User: The target is tRNA-intron lyase from Thermoprotei.

Target sequence: MLRGELKGDVVVIENGEEVAELESKSYGYRIERGLSLSLVEAAYLLDRGDLEVVDESGSNLSFEELVRVGARYDSNFWVKLSIYSDLRSRGFRVRLLRRGLEFLVERKVKSGEKRYLVIGLREGVRIGFKEIEAAIRRAREARRELVFAIIDKEGNVSYYALERVMGA

Starting minibinder: MSELKRAQIGVLAIFIIAYANKGRPIPLKSDDEDEELRKSSLALAAKVAEKVEENIDSAELTVGGNFENDDDIEFKDN

Here is the predicted structure of the unmutated complex.
Amino acid sequence: MLRGELKGDVVVIENGEEVAELESKSYGYRIERGLSLSLVEAAYLLDRGDLEVVDESGSNLSFEELVRVGARYDSNFWVKLSIYSDLRSRGFRVRLLRRGLEFLVERKVKSGEKRYLVIGLREGVRIGFKEIEAAIRRAREARRELVFAIIDKEGNVSYYALERVMGA
Amino acid sequence: MSELKRAQIGVLAIFIIAYANKGRPIPLKSDDEDEELRKSSLALAAKVAEKVEENIDSAELTVGGNFENDDDIEFKDN
Repeated sequence: MLRGELKGDVVVIENGEEVAELESKSYGYRIERGLSLSLVEAAYLLDRGDLEVVDESGSNLSFEELVRVGARYDSNFWVKLSIYSDLRSRGFRVRLLRRGLEFLVERKVKSGEKRYLVIGLREGVRIGFKEIEAAIRRAREARRELVFAIIDKEGNVSYYALERVMGA
Repeated sequence: MSELKRAQIGVLAIFIIAYANKGRPIPLKSDDEDEELRKSSLALAAKVAEKVEENIDSAELTVGGNFENDDDIEFKDN
């Protein structure tokens, strides 16, 4: 059982063996005295029963309590958690980027490694061609296949790979 | 056609496909997308791209729009 402490908008893991385990699966980022997990990552691990999260008083937080904390910091917390959890449950390694609803996603396959830049777009929101061009350029620079995750009004997520749609 | 223009058409097609697939999530690792829907969506996307070409820098597109009417396209020059 992994154990972390809620500190503001992150969960900190200090045990060296636990840090190494999490790093090997592409969770969190290294800090001076341990590993810092985003609240999305922590909520995912907590919901799986893989992580205990304690507050400043030493009391364990429930999944619902941790999600409420996350939602206070980020209006997109639920959507991020939904996409993150779906991708992780399918066996992908997933890292959240600071830019909006963007994820670095990868998985080992028989022929090597599949690497994606996943960008979430909510149905009904408007986007210009300049933003589309920038997304294409970011994926190219990261050497990743560009995938749009379209979130409908009911919260369902569908994934579309640009190269597959174009048929290149 | 330029590589960028082709990719822009591809993104427009994604929005049209997403409109057609409401309530039918598409898995990230699935290869079983409907080829006829893909081809027809690309054809419509190309027409939309041509329609907005003169004002492409100001055009804004509704995510998941089918572009059958002008409500899915807005111009921000004002």

All structures and outcomes discussed here are computed predictions, not laboratory measurements.

What does V63E, in the binder's first strand, do?

Reply: It ranks far lower than the start. Binder V63 nestles among target L121, R122, E123, V125 and I150, and its backbone hydrogen-bonds to G124 and V125. The mutant cannot be placed reliably, probably because this partly nonpolar site cannot bury a charge.

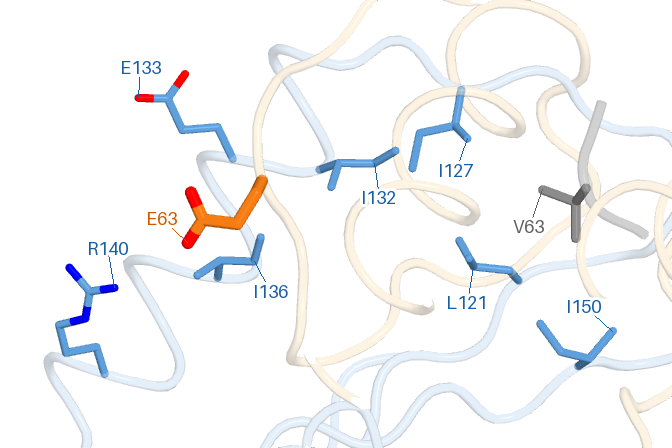
V63E overlaid on the earlier pose, with the old side chain gray, the new one orange and target residues, including L121 and I150, blue. Each close-up shows one of several predicted models, with close polar atoms joined by dashes; the description keeps to bonds found in a majority of the models.

User: And L61E, on the same strand?

Reply: The calculation strongly disfavors it. Binder L61 pairs its backbone with target I127 and rests against F129. With glutamate, no dependable complex emerges, suggesting that the strand pairing needs a hydrophobic side chain beside it.

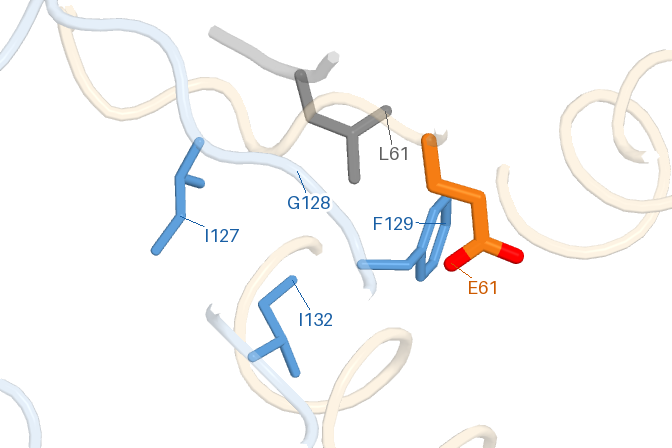
L61E overlaid on the earlier pose, near target I127, F129 and I132.

User: What about I17F/P25L, in the first helix and the following loop?

Reply: This pair is expected to reduce affinity sharply. Binder I17 touches target Y160 and V165, whereas F17 keeps only Y160. Position 25 stays peripheral, while binder N21 loses its hydrogen bond to Y160. The larger ring may disturb the helix's fit, but neither edit is tested alone.

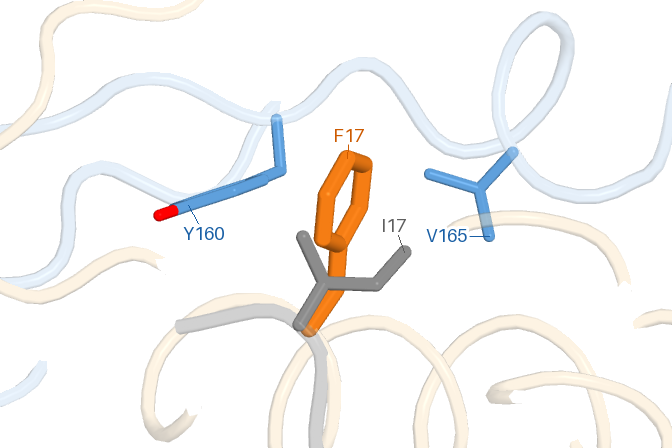
I17F beside target Y160 and V165.

User: How does I14L, in the first helix, fare?

Reply: It ranks lower. Binder I14 lies against target F148, I150, Y160, L162 and V165. Leucine gives up I150, and the hydrogen bond from binder N21 to Y160 disappears. The two side chains are similarly hydrophobic, so shape is the likely cause.

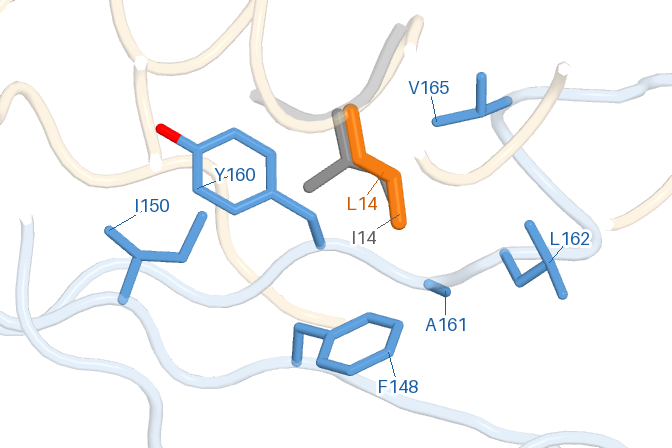
I14L among target F148, I150, Y160, L162 and V165.

User: And V11E, a turn earlier?

Reply: A large drop in affinity is predicted. Binder V11 fits against target I132, F148 and L162, while glutamate only grazes I132. The binder shifts, and its A7, L12 and I14 lose target I136, F129 and I150, respectively. This oily patch appears to reject a carboxylate.

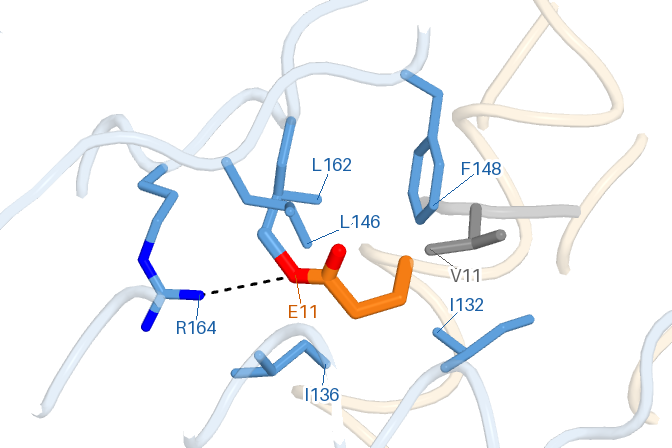
V11E near target I132, F148 and L162.

User: What happens with G10F/I56F/T62Y?

Reply: It ranks far below the incumbent, which is still the start. Binder G10, in the first helix, skims target L162, V165 and M166; loop residue I56 meets target F129; and strand residue T62 meets target G124. With all three aromatic, the binding arrangement becomes uncertain. Crowding is plausible, but no single edit can be blamed.

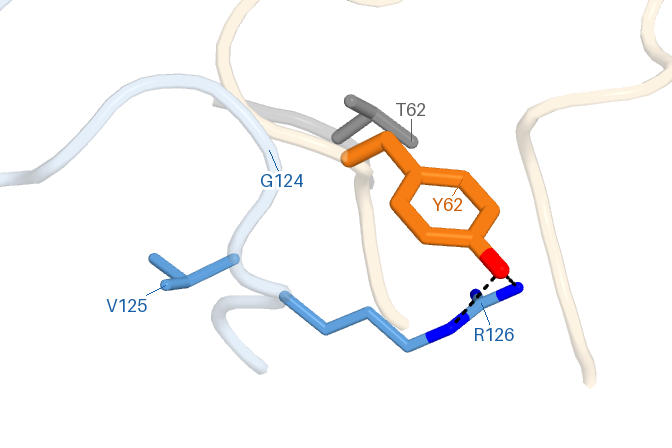
T62Y beside target G124, V125 and R126.

User: And A18Q/E33P?

Reply: These edits are heavily disfavored by the calculation. Binder A18, in the first helix, tucks against target I150 and Y160, whereas glutamine finds no lasting contact. Loop position 33 remains marginal. The binder moves, and its A7, Q8 and V11 lose contacts. Position 18 may only have room for a small residue, though the proline could also contribute.

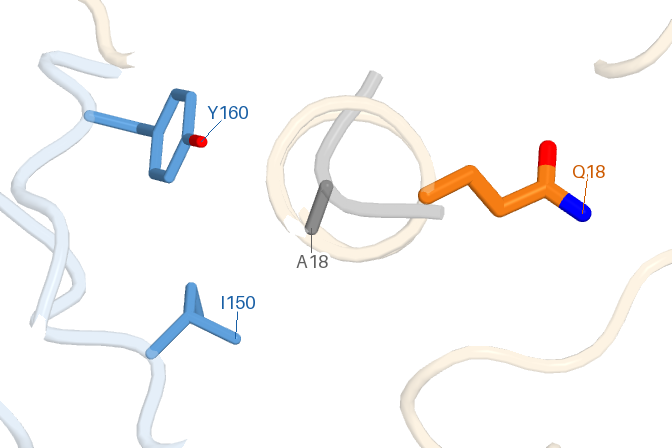
A18Q near target I150 and Y160.

User: What does L12F/L28F/L42F do?

Reply: It ranks about level, so the incumbent stays. In the binder's first helix, F12 keeps target F129. Loop residue F28 adds target Y116 to leucine's partners L87, F92, V147 and Y159, and second-helix F42 settles against target M166. Binder E33 gains a salt bridge to target R164, while binder V52 loses F129. The rings seem tolerated, without net benefit.

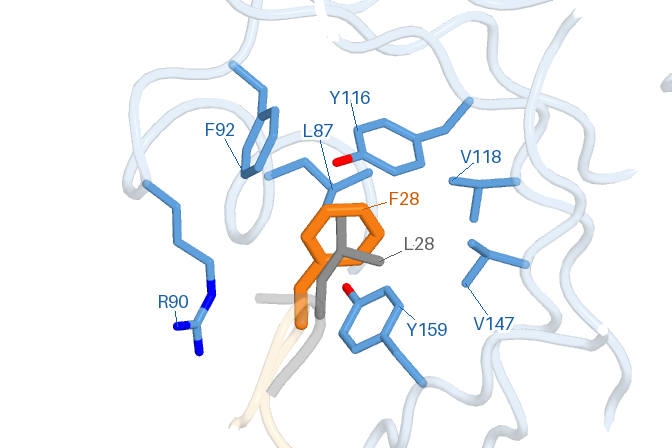
L28F among target L87, F92, Y116, V147 and Y159.

User: How about V11D?

Reply: It ranks far lower. Valine's fit against target I132, F148 and L162 gives way to a complex too uncertain to interpret. Both acids fare badly here, which points to the cost of burying charge more than to side-chain length.

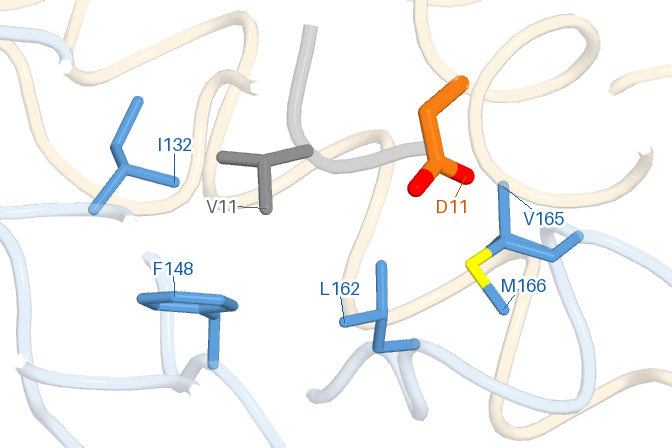
V11D overlaid on the earlier pose, near target I132, F148 and L162.

User: And L61I?

Reply: This edit is expected to enhance affinity, and the mutant becomes the incumbent. Isoleucine keeps the backbone bond to target I127 and the contact with F129, and adds packing against I127. Binder I14 and V63 lose target I150 and V125, respectively. A beta-branched side chain may suit the strand while keeping it hydrophobic.

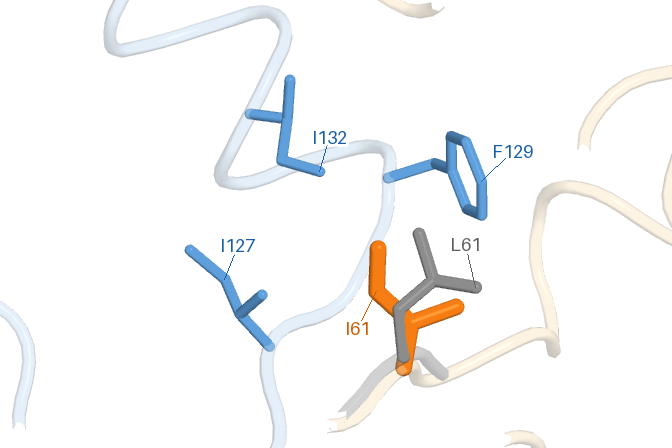
L61I beside target I127, F129 and I132.

User: What about L12K/A13G, in the first helix?

Reply: The calculation strongly disfavors it against the new incumbent. Binder L12 leans on target F129 and binder A13 brushes target V165, but the mutant has no trustworthy placement. Lysine may spoil nonpolar packing and glycine may loosen the helix; their effects cannot be separated.

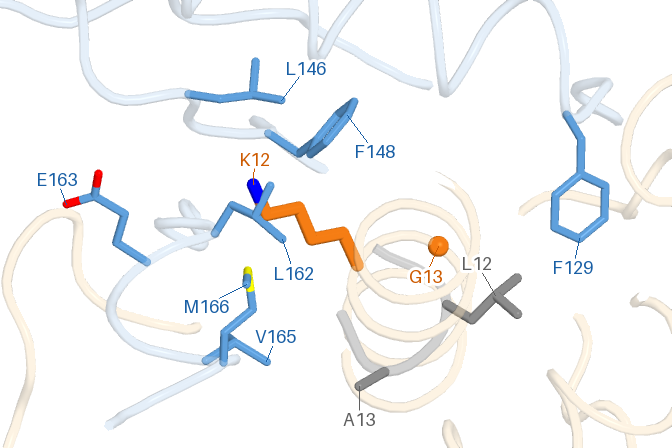
L12K/A13G overlaid on the earlier pose, with target residues including F129 and V165.

User: And K29D/D32W, in the loop between the helices?

Reply: It ranks higher, and both edits carry forward. Binder K29 sits near the likewise positive target R107. Aspartate instead forms salt bridges with target R90 and R107 and touches F92. Binder W32 makes a backbone hydrogen bond to target R164, which D32 only grazes, and binder P27 gains R90. Turning repulsion into attraction is a likely explanation, although K29D is not isolated.

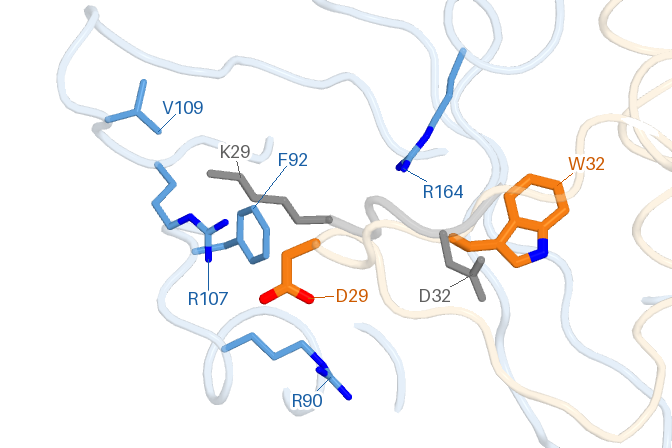
K29D/D32W near target R90, F92, R107 and R164.

User: What does L12I/W32D/A49Y do?

Reply: The calculation favors it, making it the incumbent. Binder I12 retains target F129, the restored D32 gives up the bond to target R164, and second-helix position 49 has no persistent target contact before or after. Elsewhere, binder A59 gains a backbone hydrogen bond with F129, and binder E60 reaches target G128. The edited residues' own contacts do not explain the gain, though extended strand pairing might. Tryptophan at 32 appears dispensable.

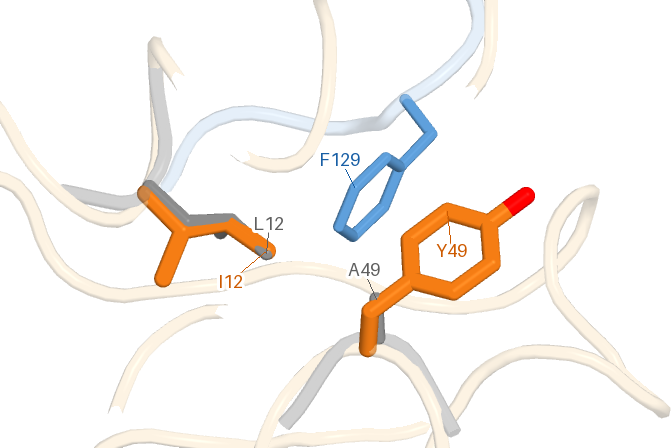
L12I/A49Y with target F129.

User: How does V52R/V63L fare?

Reply: It is expected to reduce affinity greatly. Binder V52, in the second helix, touches target F129, while arginine finds no steady partner. Binder L63 keeps its backbone bonds but trades packing with target R122 for V125. Despite some new contacts elsewhere, binder Q8, F15 and N21 lose their links to target F129, I150 and Y160, respectively. Either lost nonpolar packing at 52 or extra bulk at 63 could be responsible.

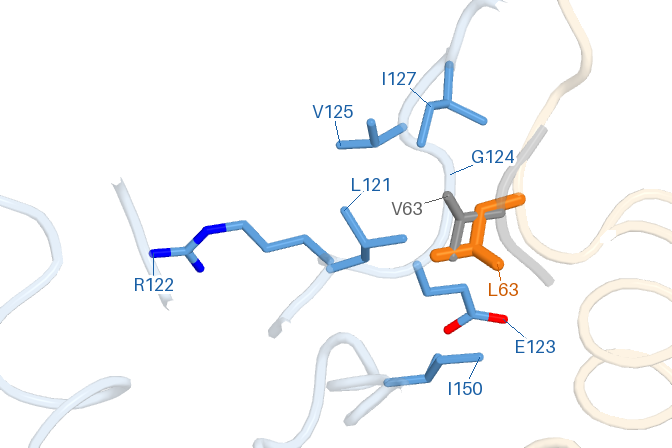
V63L among target L121, R122, E123, V125 and I150.

User: And L44K/E60L/I61L?

Reply: The ranking is essentially unchanged, and the incumbent stays. Second-helix position 44 has no stable target contact either way. On the binder's strand, L60 keeps target R126 but loses I127 and G128, and L61 loses the incumbent's contact with target I132. The backbone bond from binder A59 also goes, while binder A7, I14 and Y49 gain target M166, I150 and F129, respectively. These changes may offset one another.

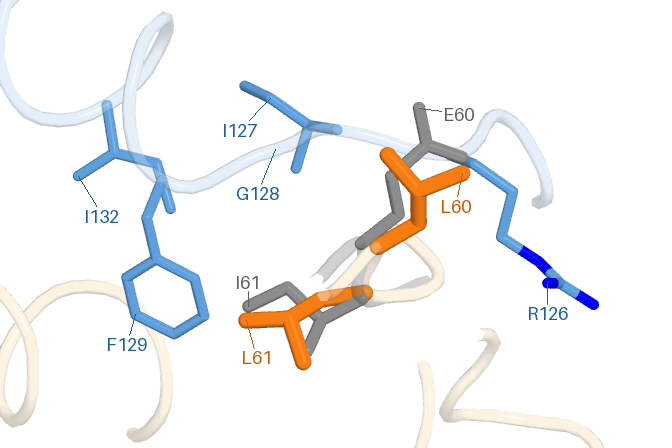
E60L/I61L beside target R126, I127, G128, F129 and I132.

User: Which design is best overall?

Reply: The incumbent, carrying L12I/K29D/A49Y/L61I, ranks far higher than the start, and its interface is predicted with confidence.

Final sequence: MSELKRAQIGVIAIFIIAYANKGRPIPLDSDDEDEELRKSSLALAAKVYEKVEENIDSAEITVGGNFENDDDIEFKDN

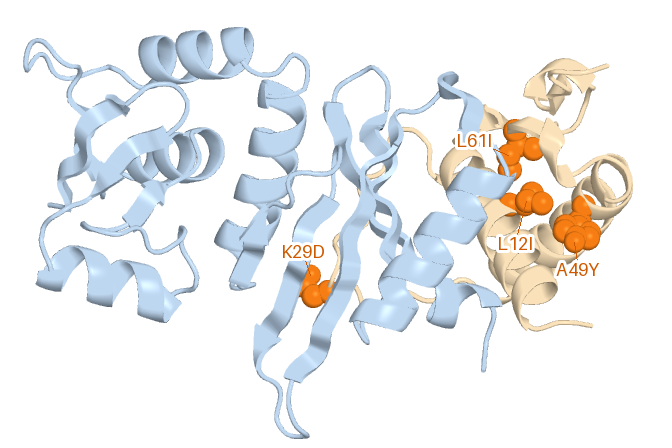
The final complex, with the target pale blue, the binder pale orange and side chains that differ from the start as orange spheres.

User: What does this target want from a binder?

Reply: The predictions favor a closely fitted nonpolar face on the first helix. That means valine at binder position 11 against target I132, F148 and L162, and isoleucine over leucine at 14. Combined edits also suggest keeping binder I17 and a small A18 beside target Y160, and hydrophobic residues at 12 and 52 around target F129.

They also favor a strand that pairs with the target backbone at G124, V125, I127 and F129, anchored by beta-branched binder I61 and V63. In the loop, a large hydrophobic residue at 28 suits target L87, F92 and Y159, and an acid at 29 appears to complement target R90 and R107.

The clearest things to avoid are acids at binder positions 11, 61 and 63. Less certainly, since those edits come in groups, the predictions disfavor positive charge at 12, 29 and 52, and added bulk at 10, 17, 18 and 63.